A histidine on a loop, followed by a proline and two glycines, marked one edge of this site on the RNA 2',3'-cyclic phosphodiesterase of Sulfurimonas. Facing it was an 83-residue helical minibinder. All structures and binding effects described here were computed, not measured.

Target: MKPLFLALKAKLNDYEKIQSDFSKLIKGKWVPGDNLHITINYFGDKFTLEELLEKLPSLITPVPELQLSGLGYFEKNKILYIKSEVKGLTSLSEAISNEFSLPQTKEFIPHVTLMRIKSITDIKGFKEMIDNYKDEELGSVATTPELMQSEIRHPGGAVYTSLQSF

Starting binder: NELEEILKKVIKLLKKVFSSKKFLKKYKGEKIKVYDEFLKEFKKALGKKYDDEYLDELAEDIYEYLMDNMDFEIFLAYIKELK

Predicted structure:
Amino acid sequence: MKPLFLALKAKLNDYEKIQSDFSKLIKGKWVPGDNLHITINYFGDKFTLEELLEKLPSLITPVPELQLSGLGYFEKNKILYIKSEVKGLTSLSEAISNEFSLPQTKEFIPHVTLMRIKSITDIKGFKEMIDNYKDEELGSVATTPELMQSEIRHPGGAVYTSLQSF
Amino acid sequence: NELEEILKKVIKLLKKVFSSKKFLKKYKGEKIKVYDEFLKEFKKALGKKYDDEYLDELAEDIYEYLMDNMDFEIFLAYIKELK
């Protein structure tokens, strides 16, 4: 199975600095720099590329430049992430989810996952480091959505291939 | 191939575990760490066939592949539809 998702590619100003700042505070796998993105919609395996391309071009509107500023932490899933401006992404994501009858959360929170955390070795230091990044501009997001395909590799994890740019 | 067969087995396991009332009560109670629960069930299912270090690396790759592109609650909705 090779699930499909719609995404905006992300590029960070200094990903190595972020990794260094957290290196003694948390353990886990960092998302490779080339894989950094904001997910707009997840289609899974339910739709073929052909089925998606019938409707997606008419639903996708121009995406404004989005700034990546500040860090956050999804506690239940143990995910370190970069916060993103919303600027119409909620409306875009909802329109696509409605068209394809996709599940939706109550709140769409655009973000760039940086690390899936296995353990936090210094919880106080971790929280302080996240706070040190508040209001800091960390990178940028592409304005051209891409339909991505995910493949599993072992070793290596998820590998993304762009099938269509909008 | 072997990775595809393992993935099919893991998907069936995740459907059973993450859709159960037992798991969902723990998740709502905010005492559960999703990856830790996945890893525990993953090793329980595969631990007799593979060594522990291999399972650690494989679990990371499978979890990333299945869950990195969506919110966990979205994943729970989709897991009911996976084969």

The binder's fourth helix ran past that histidine, His154, and the target's Ile152, Lys29, Arg116 and Lys118. The following loop and fifth helix met the target's Tyr42.

## Round 1: position 65

We began with Y65F. The binder's Tyr65 lay against the target's Pro3 and Ser150 through Ile152, hydrogen-bonding to the Met1 backbone. The substitution was predicted to strengthen binding, and became the running best. Phe65 traded that bond for packing on Met1, suggesting that this largely nonpolar patch preferred a plain ring.

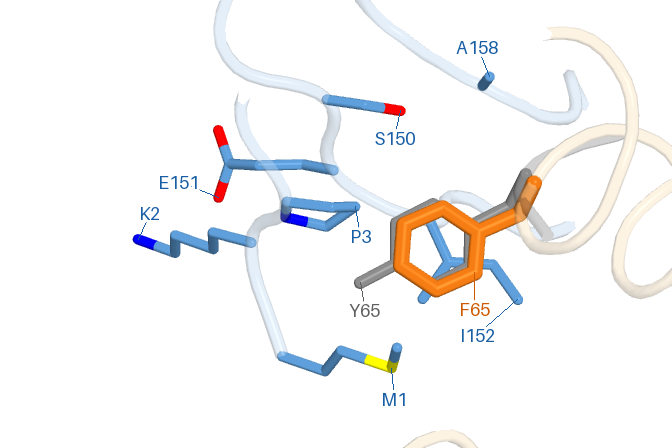
Y65F beside the target's Met1, Pro3 and Ile152, with the old side chain gray, the new one orange and target residues blue. These views use one predicted model apiece and draw its polar contacts as dashes; the text follows the consensus of the predictions, so the two can differ.

## Round 2: position 60

E60D shortened an acid that packed and formed a salt bridge with the target's Lys118. Predicted binding held steady, so Glu60 stayed. The aspartate lost the packing but kept the bridge, perhaps the part that mattered.

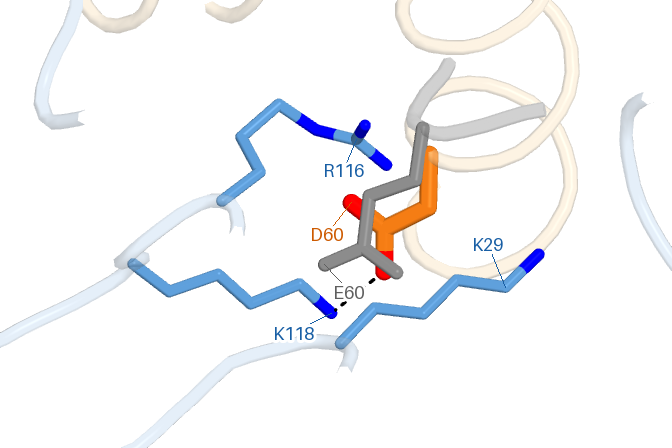
E60D with the target's Lys29, Arg116 and Lys118.

## Round 3: position 69

N69H replaced a loop asparagine that touched the target's Phe5 and Tyr42 and hydrogen-bonded to His37, Thr39 and Tyr160. No change in binding was predicted, and the running best stood. Histidine made the same bonds, apparently an even exchange.

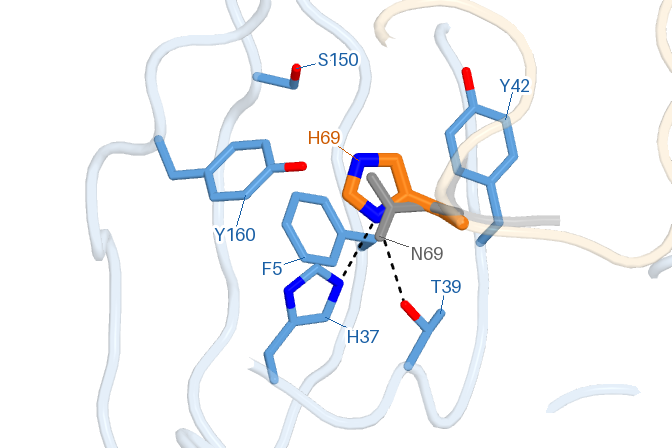
N69H among the target's Phe5, His37, Thr39, Tyr42 and Tyr160.

## Round 4: positions 69 and 70

N69S/M70A trimmed that asparagine and its neighbor, which rested on the target's Tyr42. Together they were predicted to strengthen binding, and both were kept. Ser69 retained the target's Phe5 and Tyr42 and bonded to Thr39 through its backbone, while Ala70 still reached Tyr42. Smaller side chains may have let the loop settle, though neither substitution was tested alone.

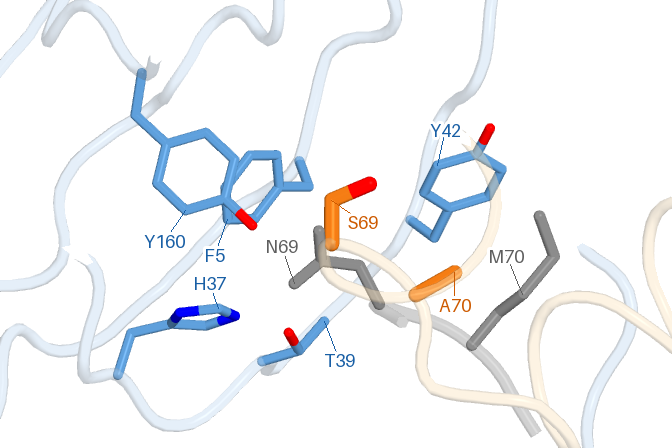
N69S/M70A near the target's Phe5, Thr39 and Tyr42.

## Round 5: positions 30, 70 and 72

Next came E30R/A70F/F72L. The binder's Glu30 touched the target's Lys76 near Glu75, Ala70 touched Tyr42, and Phe72 touched Asn77. This trio was predicted to weaken binding and was dropped. Arg30 put positive charge beside the target's Lys76, Phe70 left Tyr42 for Met1 and Gly44, and Leu72 stayed on Asn77. Repulsion or the displaced packing could have been responsible.

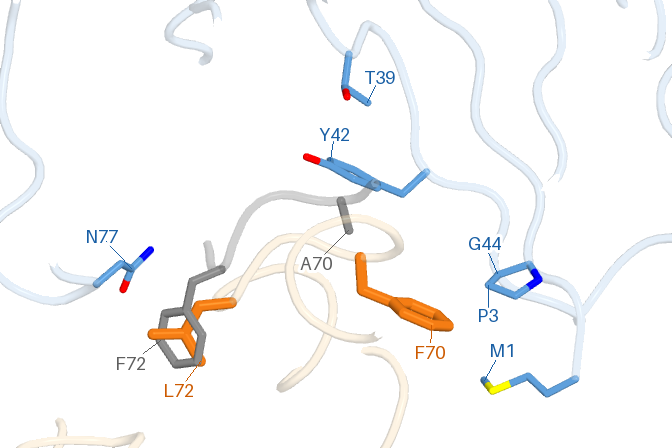
A70F and F72L with the target's Met1, Tyr42, Gly44 and Asn77.

## Round 6: positions 60 and 68

E60D/D68G revisited the acid facing the target's Lys118 and removed another, which paired with Arg116 and bonded through its backbone to His37. Modelled binding strengthened, giving a new running best. Asp60 kept its bridge. Gly68 lost its own but added a backbone bond to the target's Tyr160, while the binder's Tyr35 gained contact with Lys118. Since E60D alone had been neutral earlier, glycine probably helped, perhaps by allowing a closer backbone approach.

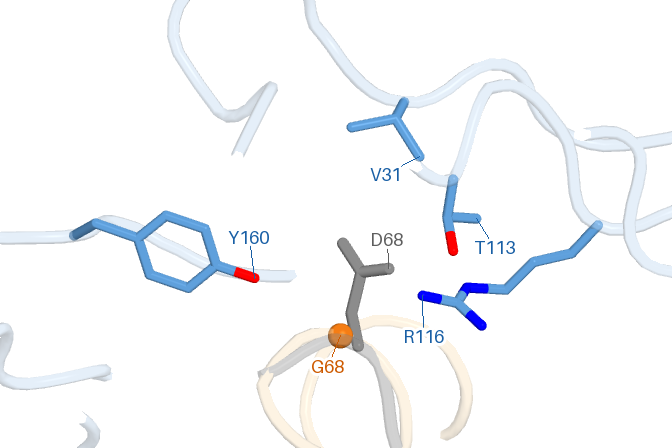
D68G near the target's Val31, Arg116 and Tyr160.

## Round 7: positions 3 and 70

L3M/A70G altered a leucine lying on the target's Ile152 and His154, and the alanine on Tyr42. The pair was predicted to weaken binding sharply and was discarded. Met3 kept both partners, but Gly70 had no lasting contact. Losing alanine's methyl group and loosening the loop was a plausible cause, although methionine could have contributed.

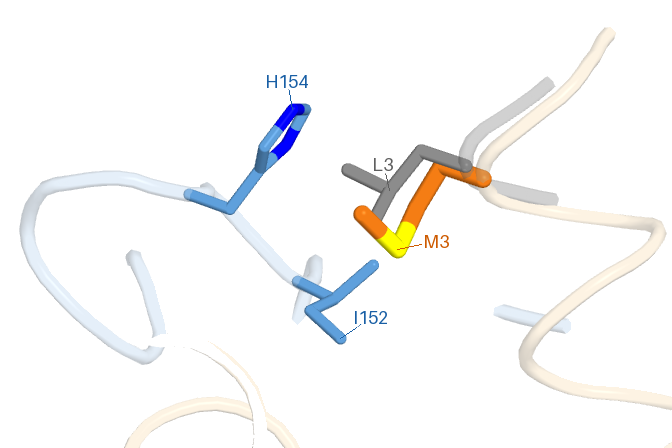
L3M against the target's Ile152 and His154.

## Round 8: position 35

Y35F removed the hydroxyl from a third-helix tyrosine that leaned on the target's Lys118. Predicted binding weakened greatly, so tyrosine stayed. Phe35 moved to the target's Arg116, and the binder's Tyr27, Asp61 and Glu64 each lost a packing contact. The hydroxyl may have suited these charged surroundings, but no hydrogen bond to the target explained so large an effect.

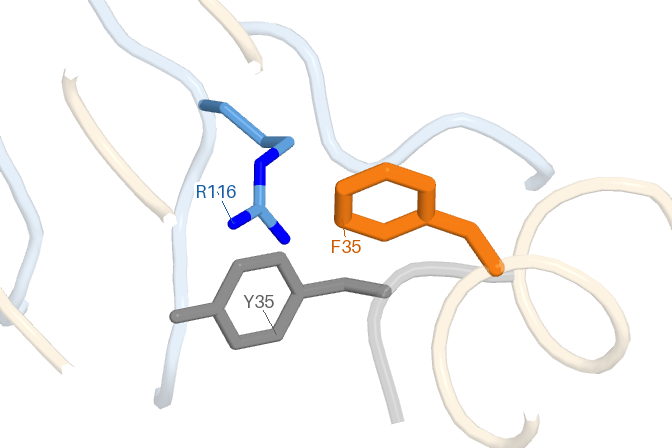
Y35F near the target's Arg116, with the old binder laid onto the new pose.

## Round 9: position 60

D60N neutralized the aspartate paired with the target's Lys118. It was predicted to weaken binding and went no further. Asn60 merely packed on the target's Lys29, and the binder's Tyr35 lost Lys118. With either acid acceptable here, negative charge seemed to be the requirement.

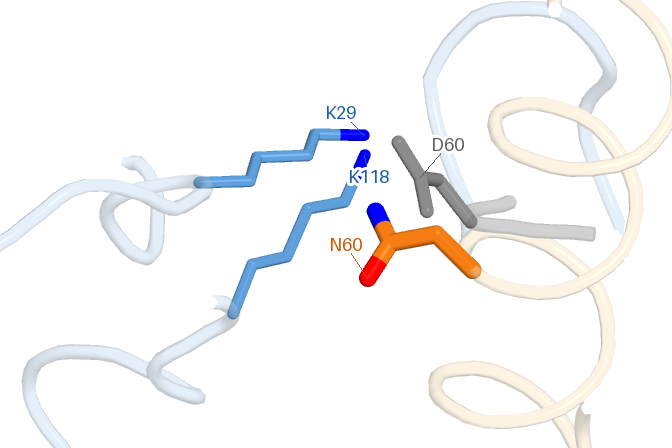
D60N with the target's Lys29 and Lys118.

## Round 10: positions 58 and 73

In L58V/E73Y, the outgoing leucine packed on the target's His154, and the glutamate grazed Lys76 and Thr105. A steep weakening of binding was predicted, and neither was retained. Val58 still met the target's His154, and Tyr73 brushed Thr105. Those contacts explained little, though valine suits helices less well than leucine and an acid near a lysine had gone.

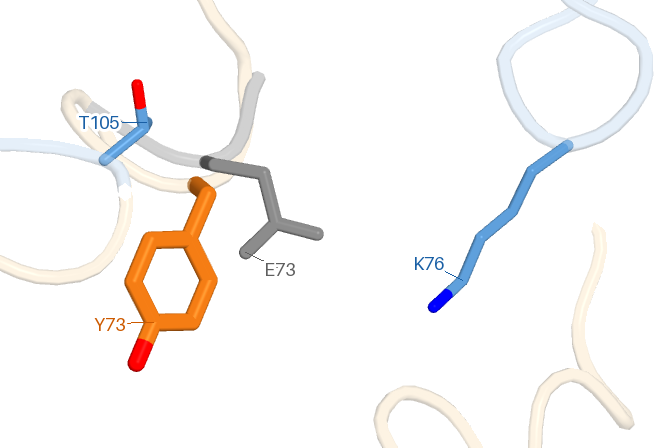
E73Y near the target's Lys76 and Thr105.

## Round 11: positions 31 and 35

K31I/Y35I replaced a loop lysine with no stable target contact and the tyrosine on the target's Lys118. The combination was predicted to weaken binding severely and was set aside. The binder could not be placed reliably, leaving its new contacts unknown. Round 8 made the loss of Tyr35 the likelier culprit.

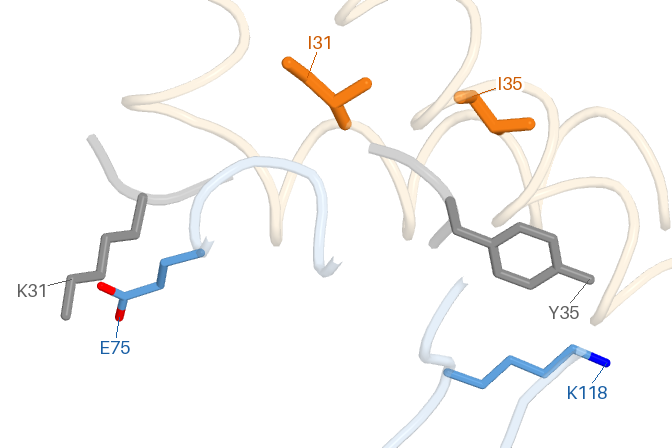
K31I/Y35I near the target's Glu75 and Lys118, with the variant laid onto the earlier design's pose.

## Round 12: positions 51, 69 and 72

Then came D51S/S69Q/F72Y. The binder's Asp51 had no regular partner, Ser69 sat by the target's Phe5, Thr39 and Tyr42, and Phe72 lay on Asn77. Computed binding weakened, and the running best remained. Ser51 made no lasting contact, Tyr72 kept the target's Asn77, and Gln69 added a bond to Tyr160. Several fourth-helix contacts disappeared, but the cause was unclear, since a bulky histidine had been tolerated at 69.

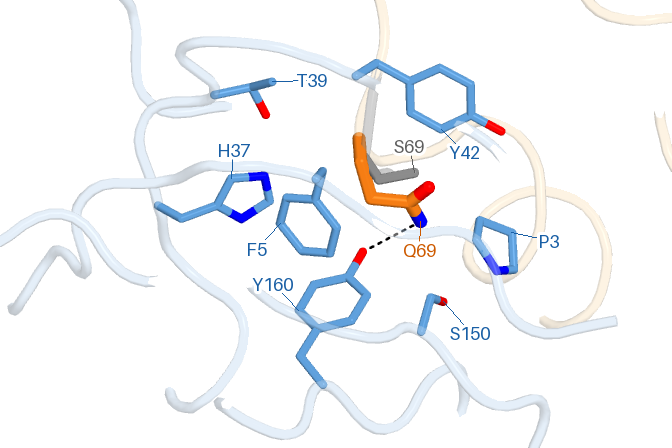
S69Q among the target's Phe5, Thr39, Tyr42 and Tyr160.

## Round 13: positions 33, 69 and 74

K33D/S69P/I74T changed a lysine grazing the target's Lys78, the same serine, and an isoleucine spanning Tyr42 and Pro103 through Thr105. The set was predicted to strengthen binding and became the running best. Asp33 formed a salt bridge with the target's Lys78, Pro69 preserved serine's contacts, and Thr74 kept only Tyr42. Charge pairing and a stiffer loop could both have helped, but their shares were unresolved.

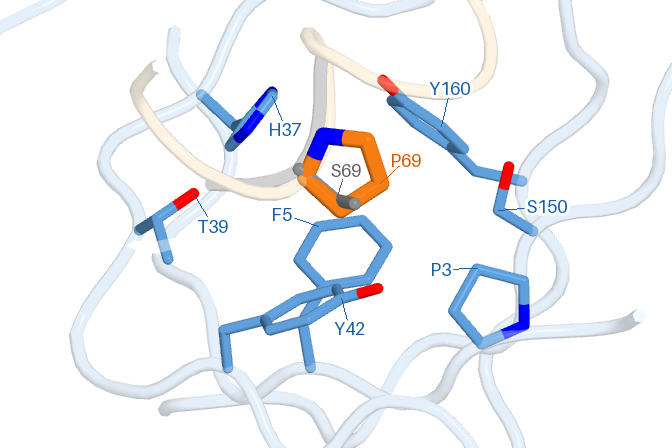
S69P beside the target's Phe5, Thr39 and Tyr42.

## Round 14: positions 21 and 64

K21E/E64D reversed a charge with no steady target contact and shortened a glutamate that paired with the target's Arg116 and touched Gly157. Binding was predicted to stay about level, and neither was adopted. Glu21 found no partner, while Asp64 bridged the target's Lys29 and Arg116 and bonded to the Ala158 backbone. Either acid apparently served.

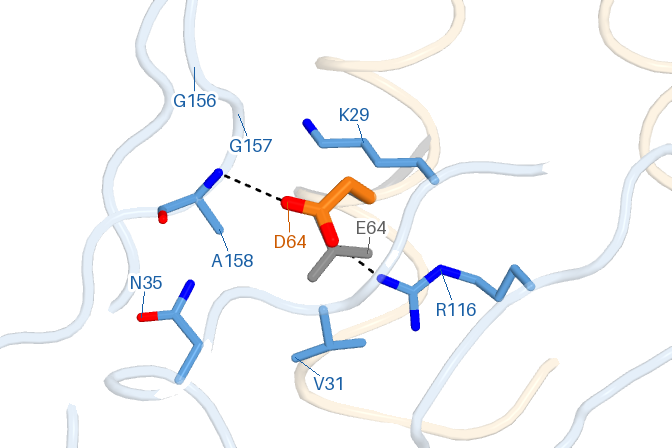
E64D with the target's Lys29, Arg116 and Ala158.

## Round 15: positions 28, 64 and 78

K28D/E64D/Y78Q combined that shortening with changes to a lysine skimming the target's Lys76 and a tyrosine that touched Tyr42, Gly44 and Lys46 and bonded to the Asp45 backbone. Predicted binding was essentially unchanged, as was the running best. Asp28 remained marginal, Asp64 kept the target's Arg116, and Gln78 packed on Tyr42 and Pro103 while bonding to the Tyr42 backbone. These contacts may have offset those lost.

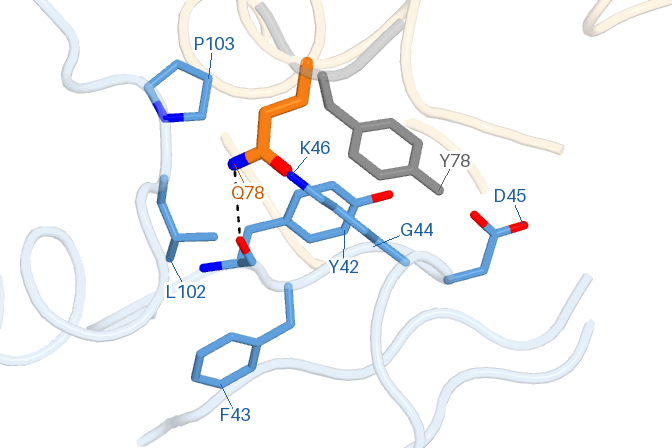
Y78Q near the target's Tyr42, Asp45, Lys46 and Pro103.

## What the target asked for

The overall best came from round 13, carrying K33D/E60D/Y65F/D68G/N69P/M70A/I74T relative to the start. Its interface was confidently modelled, and its predicted binding was far stronger.

Final binder: NELEEILKKVIKLLKKVFSSKKFLKKYKGEKIDVYDEFLKEFKKALGKKYDDEYLDELADDIYEFLMGPADFETFLAYIKELK

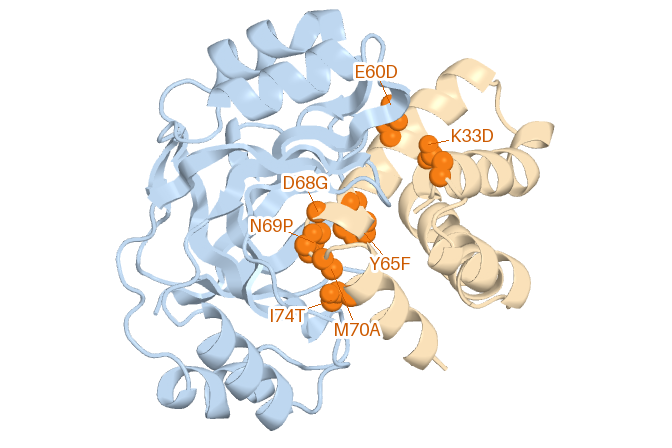
The final complex, with the target pale blue, the binder pale orange and side chains differing from the start as orange spheres.

The predictions favored a nonpolar core, with the binder's Phe65 on the target's Met1, Pro3 and Ile152, and Leu3 and Leu58 around His154. They favored acids facing basic residues: binder position 60 toward the target's Lys118, 64 toward Arg116 and, less certainly, 33 toward Lys78. The binder's Asp61, never varied, held the His154 loop through hydrogen bonds.

Across the target's His37, Thr39 and Tyr42, the preferred shape was a compact turn of Gly68, Pro69 and Ala70, making its hydrogen bonds through the backbone. The clearest things to avoid were replacing the binder's Tyr35 and neutralizing position 60. Glycine or phenylalanine at 70 also looked unfavorable, though each was tried only alongside other substitutions.